# A minibinder against an N-acetyltransferase

The target was an N-acetyltransferase, or possibly one domain of it.

Target sequence: MLIQIETPDDIDAIHDLTSIAFEPMAYSDGTEAAIIGRLRASGDLTVSLVAEEDGEILGHVAFSPVMIDGVHAGWFGLGPMSVKPDRQRQGIGKALIARGLELLEKMGASGCALIGNPDVYRGAGFSSDGRLSYHDLDTRLVQHIVLHGPAPSGTLRFAPAFEN

Starting binder, 87 residues: MSEDVKTALQLLEIFEYRIKTSDNIESLKYFFEYIFMFILNDDDILDQFDKDEIKEIIKLKKELPTVKTKEEIMEIHDALYSILKKQ

Modelled complex:
Amino acid sequence: MLIQIETPDDIDAIHDLTSIAFEPMAYSDGTEAAIIGRLRASGDLTVSLVAEEDGEILGHVAFSPVMIDGVHAGWFGLGPMSVKPDRQRQGIGKALIARGLELLEKMGASGCALIGNPDVYRGAGFSSDGRLSYHDLDTRLVQHIVLHGPAPSGTLRFAPAFEN
Amino acid sequence: MSEDVKTALQLLEIFEYRIKTSDNIESLKYFFEYIFMFILNDDDILDQFDKDEIKEIIKLKKELPTVKTKEEIMEIHDALYSILKKQ
């Protein structure tokens, strides 16, 4: 298994994987694949990684700039992330996250934030201290990892692609 | 060639696609700044190049804020890619 930066030839497969992976999720409105396409078109798809084996894409993760209190200060958001349903719980998602965070760190990013289940992301080093918020969501779901500099505080806003 | 140089080349290859498909000059320049930082913050990359090559990479990064067109961005991209690909 190899984790690589996306190529143009991967775009359709990423779209299809994302659609399949999110289809059964109760919290999904079916827009996650379109979000990735809009991130790409707007120049906000800073890190986009595929997990590949034998010419097949097994997983994908996207990272895009976010704002905290209206300012981009080197913070990125993780999401969407997809792993083929029959390949889940084999460490593919964790490997994708780890490689993405490594690239962001080398780029000089301050950190990464996400909205997600703490049980899923705690093992990748994400946590919440209640100081980062997203709308009225329970702050335990608003998680982050610091790469450089101080811990974040304030209101998180994702790239425009996430807003329809 | 080091693995990190290969990664930097892959970032430039996908960036070339983004230059061709986006009209958002500010977003392109922003993404390119992160690619430059990936290269210049990585001693494993820098160890592959001599002083003159590193000076040229730094010169290209300093030019980036002044460019205003996709054609100018592509010129910087192609020059940087050529330096890294020489291995």
């Amino acid at each position: 298994m190899l984790i690589q930066i996306e190529t143009p030839d991967d775009i359709d497969a990423i779209h299809d994987l994302t659609s399949i992976a999110f289809e059964p999720m109760a919290y999904s409105d079916g827009t996650e694949a379109a979000i990735i396409g809009r991130l790409r078109a707007s120049g906000d798809l800073t890190v986009s990684l595929v997990a590949e084996e034998d010419g097949e894409i097994l997983g994908h993760v996207a990272f895009s700039p976010v704002m905290i209190d209206g300012v981009h200060a080197g913070w990125f958001g993780l999401g969407p992330m997809s792993v083929k349903p029959d390949r889940q719980r084999q460490g593919i998602g964790k490997a994708l996250i780890a490689r993405g965070l490594e690239l962001l760190e080398k780029m000089g990013a301050s950190g990464c934030a996400l909205i997600g289940n703490p049980d899923v992301y705690r093992g990748a080093g994400f946590s919440s201290d209640g100081r980062l918020s997203y709308h009225d969501l329970d702050t335990r779901l608003v998680q982050h990892i610091v790469l450089h500099g101080p811990a974040p505080s304030g209101t998180l806003r994702f790239a425009p692609a996430f807003e329809n | 060639m080091s693995e990190d140089v290969k990664t930097a080349l892959q970032l430039l290859e996908i960036f070339e696609y983004r230059i061709k498909t986006s009209d958002n000059i500010e977003s392109l320049k922003y993404f390119f700044e992160y690619i430059f930082m990936f290269i210049l913050n990585d001693d494993d990359i820098l160890d592959q190049f001599d002083k003159d090559e590193i000076k040229e990479i730094i010169k290209l990064k300093k030019e980036l804020p002044t460019v205003k067109t996709k054609e100018e961005i592509m010129e910087i991209h192609d020059a940087l890619y050529s330096i890294l690909k020489k291995q």

The site spanned the target's Gln4–Pro8 segment, the Arg40–Ser48 stretch, His72, Phe76 and a helix carrying Arg99, Leu103, Lys106 and Met107. The binder faced it mainly with helices 1 and 2. All structures and binding changes here were computational predictions, and none was measured. Mutations always refer to the binder, and each candidate was built on the running best.

## The Ser42 turn and the Pro8 edge

Ser27→His, in helix 2, greatly weakened predicted binding. Like serine, histidine hydrogen-bonded to the target's Ser42 backbone and lay against Gly43, and it added a hydrogen bond to Asp44. Farther along, binder Asn41 lost its bond to the target's Lys106 backbone. These small changes did not readily explain so large a drop, and the starting design remained the running best.

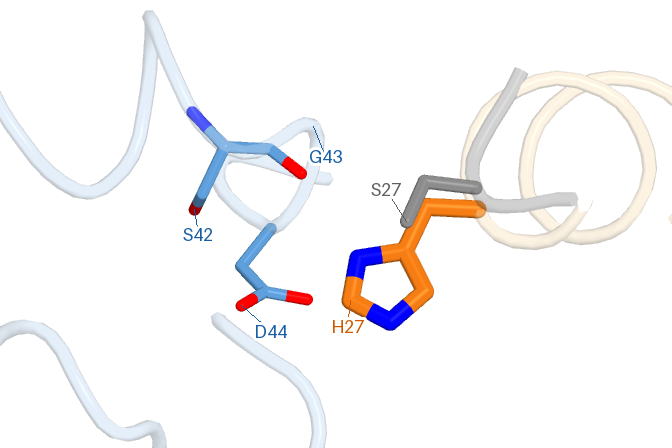
Ser27→His beside target Ser42, Gly43 and Asp44, with the old side chain gray, the new one orange and target residues blue. In every panel, a dashed line is a polar contact in that particular model; a bond that most other predictions lack is treated as absent in the text.

Tyr17→Val, in helix 1, was computed to be positive for binding and became the running best. Tyrosine had rested on target Pro8 and Ile11, whereas valine only grazed Pro8. Binder Arg18 also lost its hydrogen bond to the target's Leu45 backbone. The contacts did not account for the gain, though a smaller side chain may have let the helix settle more comfortably.

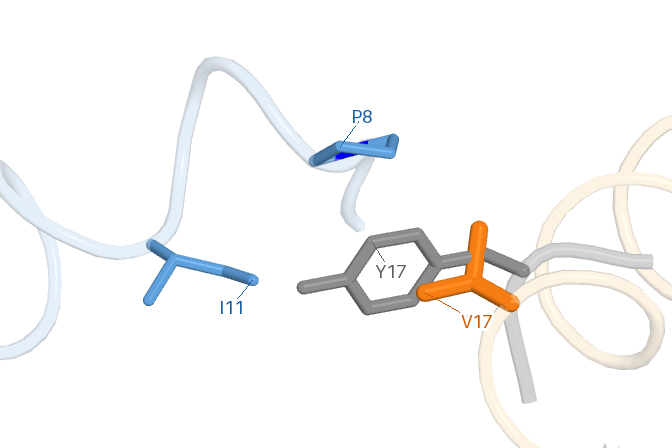
Tyr17→Val near target Pro8 and Ile11.

## The Leu103–Met107 patch and beyond the contact face

With Phe38→Leu, in helix 2, the modelled complex seemed far more loosely bound. Phenylalanine had covered target Leu103, Lys106 and Met107, but the leucine candidate could not be placed reliably. Leucine is also hydrophobic, so the patch probably needed the ring's size and flat shape.

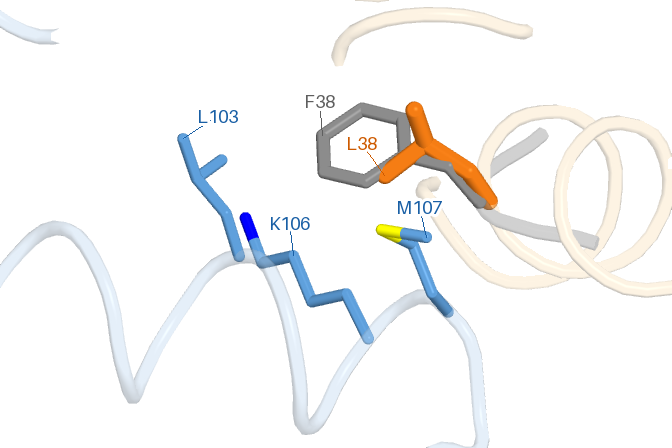
Phe38→Leu with target Leu103, Lys106 and Met107.

His77→Ile, in helix 5, was predicted to reduce affinity. Neither side chain touched the target consistently, and the only interface change was closer packing of binder Val17 on target Pro8. Any cost was presumably indirect, perhaps through the binder's own fold.

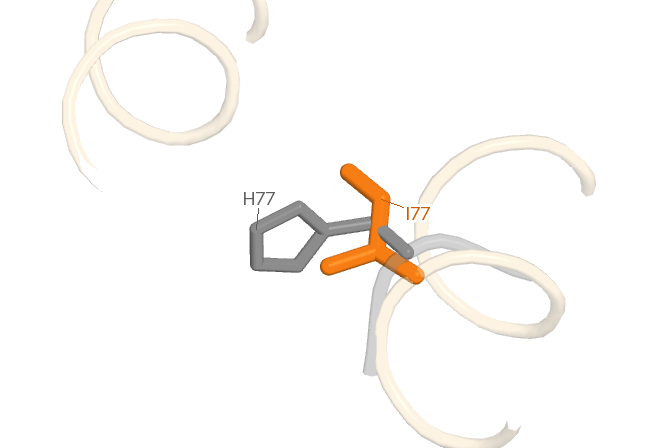
His77→Ile, with no target residue close enough to draw.

Judged against the running best, the candidate combining Arg18→Gln, Phe38→Met and Asp42→Gly had a much looser predicted hold. In helix 1, glutamine gave up arginine's salt bridge to target Glu6, although it removed a like charge beside Arg40 and bonded to the Leu45 backbone. Methionine kept target Lys106 and Met107 but missed Leu103. Glycine, in the loop after helix 2, lost a marginal contact with Lys106. Thinner coverage of the patch was a plausible cause, but the three effects could not be separated.

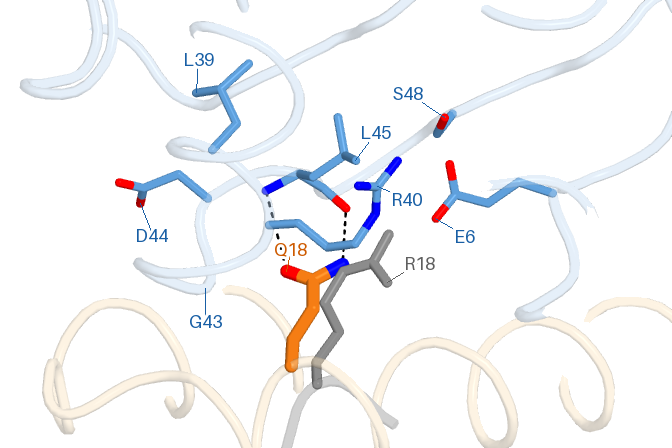
Arg18→Gln among target Glu6, Arg40, Gly43 and Leu45.

## The Ile5 strand and the Ser42 turn

Leu11→Phe with Ser27→Leu weakened modelled binding, and the binder shifted on the target. In helix 1, phenylalanine kept leucine's contacts with target Ile5 and Met107 and also reached Val47. Leucine at position 27, unable to hydrogen-bond through its side chain, left the target's Ser42–Asp44 turn for His72. Binder Thr7 lost its bond to target Arg99, and binder Ile14 slipped off target Glu6 and Thr7. The new packing apparently did not make up for the displacement.

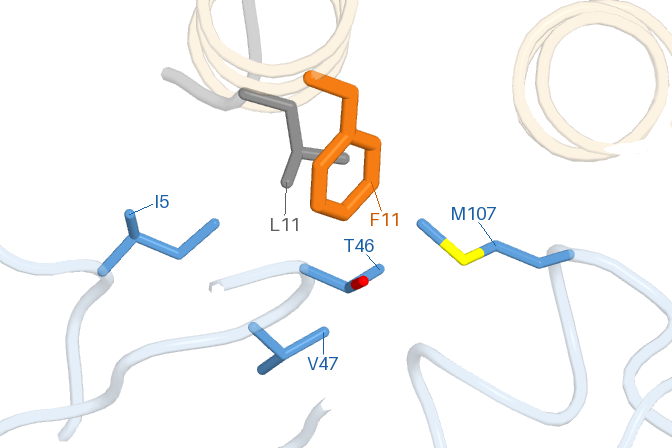
Leu11→Phe with target Ile5, Thr46, Val47 and Met107.

The consequence of Leu11→Ile with Ser27→Gly was much weaker predicted binding, with no dependable placement on the target. Isoleucine changed the branching of a side chain that had sat against target Ile5 and Met107. Glycine removed the hydroxyl facing the turn and tends to destabilize helices. Either could have been responsible.

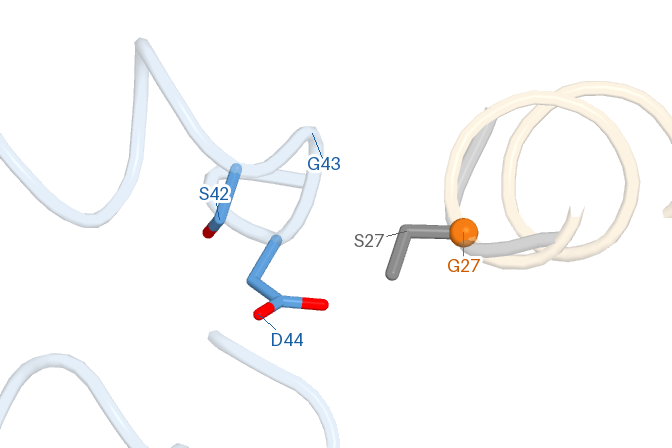
Ser27→Gly, overlaid on the earlier design's pose, beside target Ser42, Gly43 and Asp44.

## Helix 2 and its flanking loops

Phe38→Tyr with Asp42→His was computed to be strongly negative for binding, and the model settled on no clear arrangement. Tyrosine brought a polar hydroxyl to the largely nonpolar patch around target Leu103 and Met107, while histidine removed a negative charge near Lys106. Both were plausible costs, but neither was tested alone.

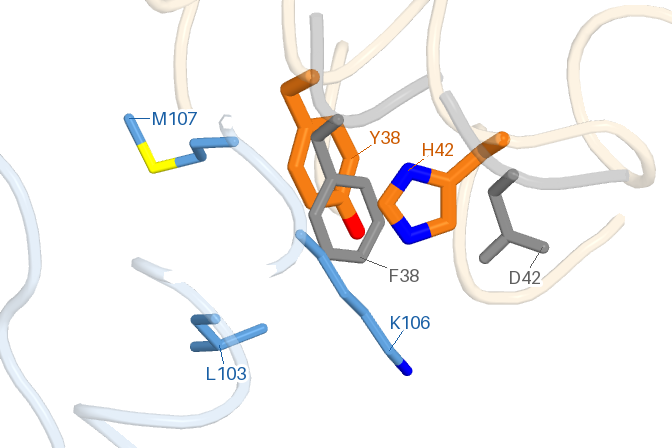
Phe38→Tyr and Asp42→His near target Leu103, Lys106 and Met107.

With Phe32→Ala, the predicted complex seemed much less tightly bound, although neither residue made a lasting contact with the target. Binder Ser22 gained packing on target Ser42, and binder Asn41 lost its bond to the Lys106 backbone. The ring may have supported helix 2 within the binder's fold, keeping its neighbors aligned with the target.

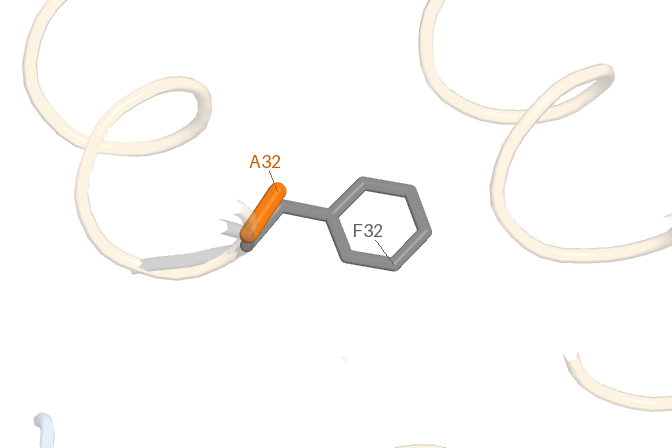
Phe32→Ala, with no target residue near enough to show.

Together, Asn24→Thr, Phe31→Tyr and Asp42→Glu sharply reduced predicted affinity and left the binder's position uncertain. The loop residues Asn24 and Asp42 had only brushed target Ser42 and Lys106, respectively, while Phe31 had rested on Thr46. The added hydroxyl may have fitted poorly there, but the loop mutations could also have mattered.

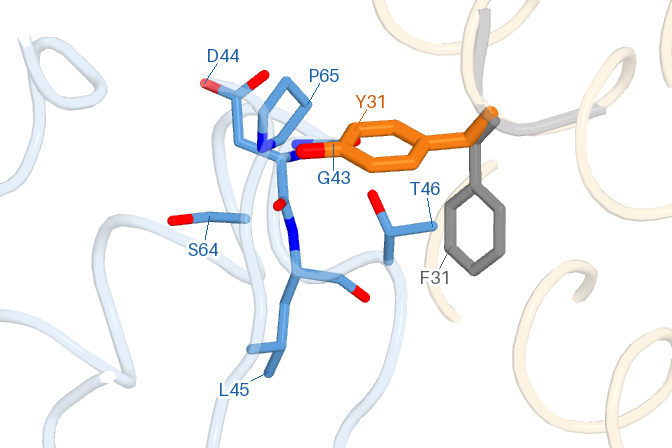
Phe31→Tyr, overlaid on the earlier design's pose, with target Gly43–Thr46, Ser64 and Pro65.

Against the running best, Ser27→Lys gave a looser computed hold. Lysine kept the contacts with target Ser42 and Gly43 and turned the hydrogen bond to Asp44 into a salt bridge. Meanwhile binder Arg18 traded its salt bridge with target Glu6 for a bond to the Leu45 backbone, and binder Ile14 lost target Thr7. In this background, the new charge pair may have come at the expense of helix 1.

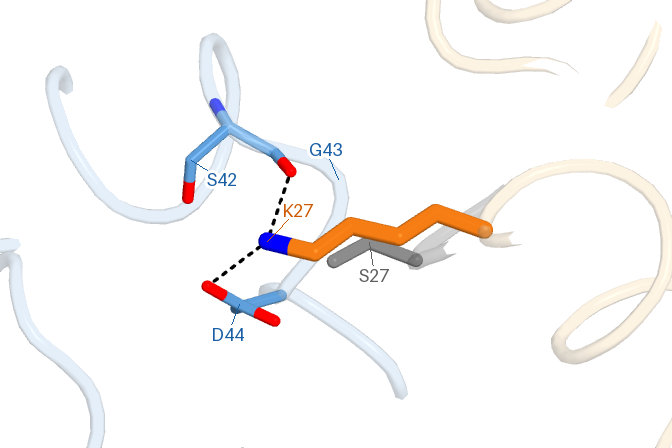
Ser27→Lys beside target Ser42, Gly43 and Asp44.

Phe31→Gln with Met37→Lys greatly weakened predicted binding. Glutamine hydrogen-bonded to target Thr46 and the Gly43 backbone and touched Asp44 and Pro65, while lysine lay on Met107 as methionine had. However, binder Ser22 lost its bond to the target's Ala41 backbone, and binder Ser27 let go of Ser42 and Gly43. Polar groups must shed water to pair up, so glutamine's new bonds may have been poor compensation for the ring and the disturbed turn.

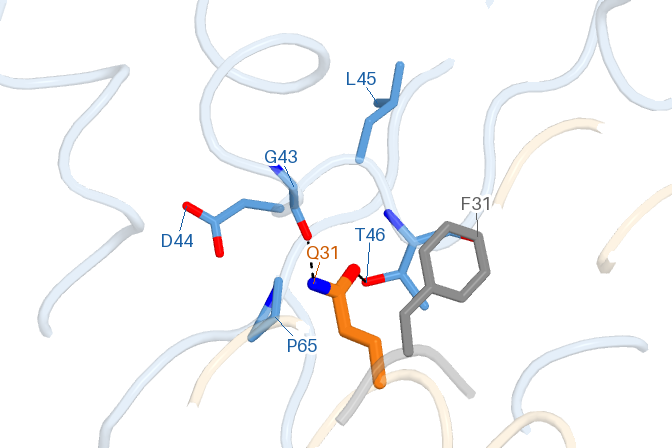
Phe31→Gln with target Gly43, Asp44, Leu45, Thr46 and Pro65.

## Around Leu45, Asp44 and Phe76

Ile14→Phe, Ser22→Val and Tyr34→Leu together strengthened predicted binding, and this candidate became the running best. In helix 1, phenylalanine kept target Ile5 and Glu6, gave up Thr7 and Pro8, and reached Leu45. In the following loop, valine replaced hydrogen bonds to the target's Ala41 and Ser42 backbone with packing on Ser42 and Gly43. In helix 2, leucine stayed on target Phe76 and Met107 without tyrosine's bond to His72. Binder Arg18 moved from target Glu6 and Arg40 to the Gly43 and Leu45 backbone. Better nonpolar fit was a likely explanation, though no single mutation could be credited.

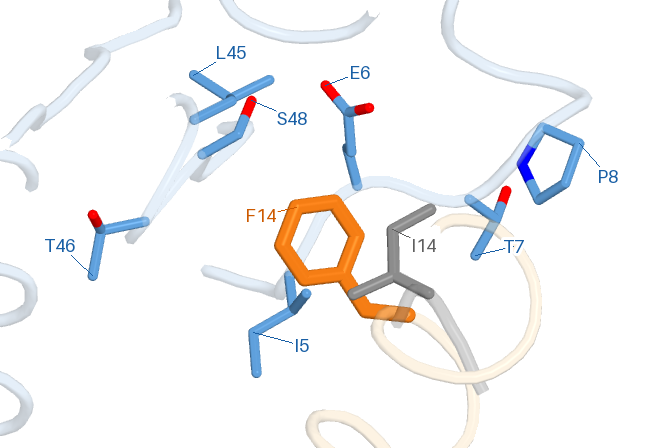
Ile14→Phe among target Ile5, Glu6, Thr7, Pro8 and Leu45.

Ser27→Lys with Met37→Lys was computed to be positive for binding, and both were carried into the running best. Serine had by then been bonded to the target's Gly43 backbone. Lysine instead lay along Gly43 and Asp44 and formed a salt bridge with Asp44, while binder Lys37 preserved the contact with target Met107. Both mutations had appeared in less favorable candidates, and the same salt bridge had not been enough before. The benefit probably depended on the remodelled surroundings, on the pairing, or on both.

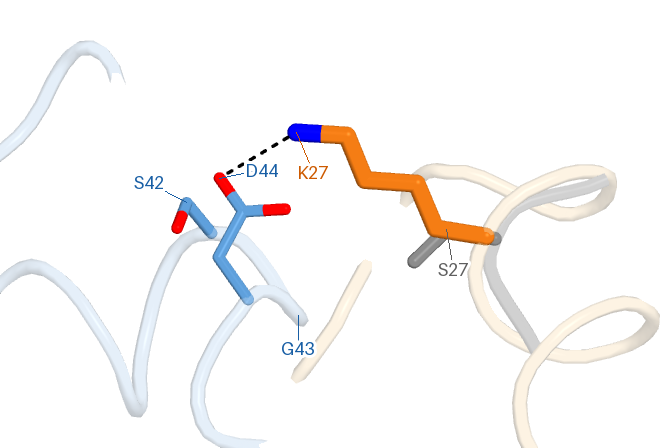
Ser27→Lys with target Ser42, Gly43 and Asp44.

With Leu34→Lys, the modelled complex seemed more loosely bound, so leucine stayed. Lysine still touched target Met107 but lost Phe76, and binder Phe38 lost its backbone hydrogen bond to target Lys106. Both tyrosine and leucine had reached Phe76, suggesting that a flexible, charged side chain suited this nonpolar spot less well.

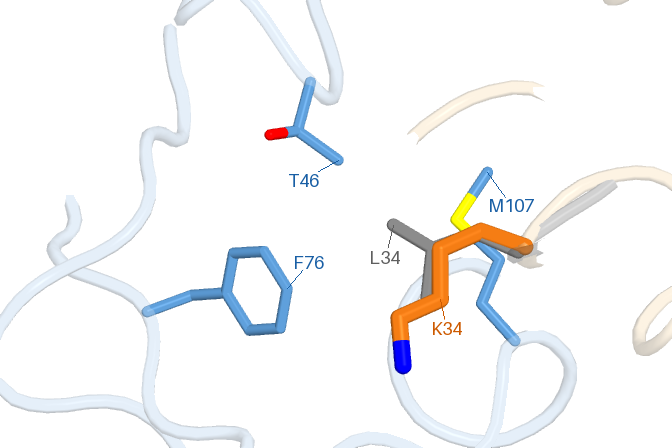
Leu34→Lys near target Thr46, Phe76 and Met107.

## The whole interface

The best design overall carried Ile14→Phe, Tyr17→Val, Ser22→Val, Ser27→Lys, Tyr34→Leu and Met37→Lys. It was predicted to bind far better than the starting design, with a confidently modelled interface.

Final binder: MSEDVKTALQLLEFFEVRIKTVDNIEKLKYFFELIFKFILNDDDILDQFDKDEIKEIIKLKKELPTVKTKEEIMEIHDALYSILKKQ

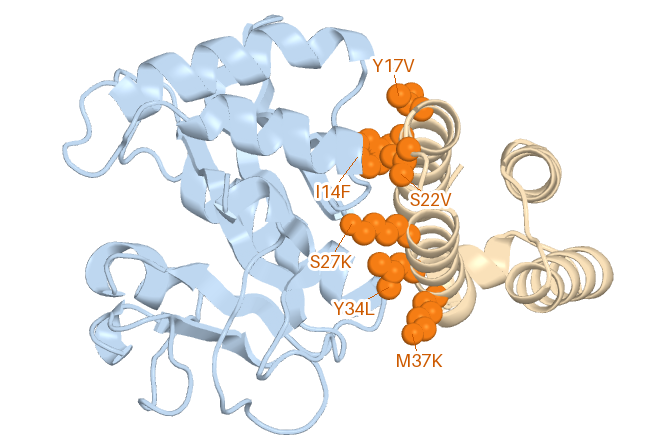
The final complex, with the target pale blue, the binder pale orange and side chains that differ from the start shown as orange spheres.

The predictions favored a nonpolar center on this target. Binder Leu11 and Phe14 covered target Ile5, with Phe14 extending to Leu45. Binder Phe31 sat on target Thr46, Leu34 on Phe76 and Met107, and Phe38 on Leu103, Lys106 and Met107. Every candidate that replaced Leu11, Phe31 or Phe38 fared worse, though only Phe38→Leu was tested alone. At the edges, compact valines were favored at binder position 17, by target Pro8, and as part of a combination at position 22, by Ser42.

Polar contacts bordered that center: binder Asp4 and Asp42 with target Lys106, binder Thr7 with Arg99, binder Tyr30 with His72, and binder Lys27 with Asp44. Lys27 was favored only alongside Lys37, after positions 14, 22 and 34 had changed.

The predictions argued against shrinking Phe38, putting lysine at position 34, or assuming that extra hydrogen bonds would improve the fit. They also favored keeping binder Phe32 and His77, which mattered despite making no steady contact with the target.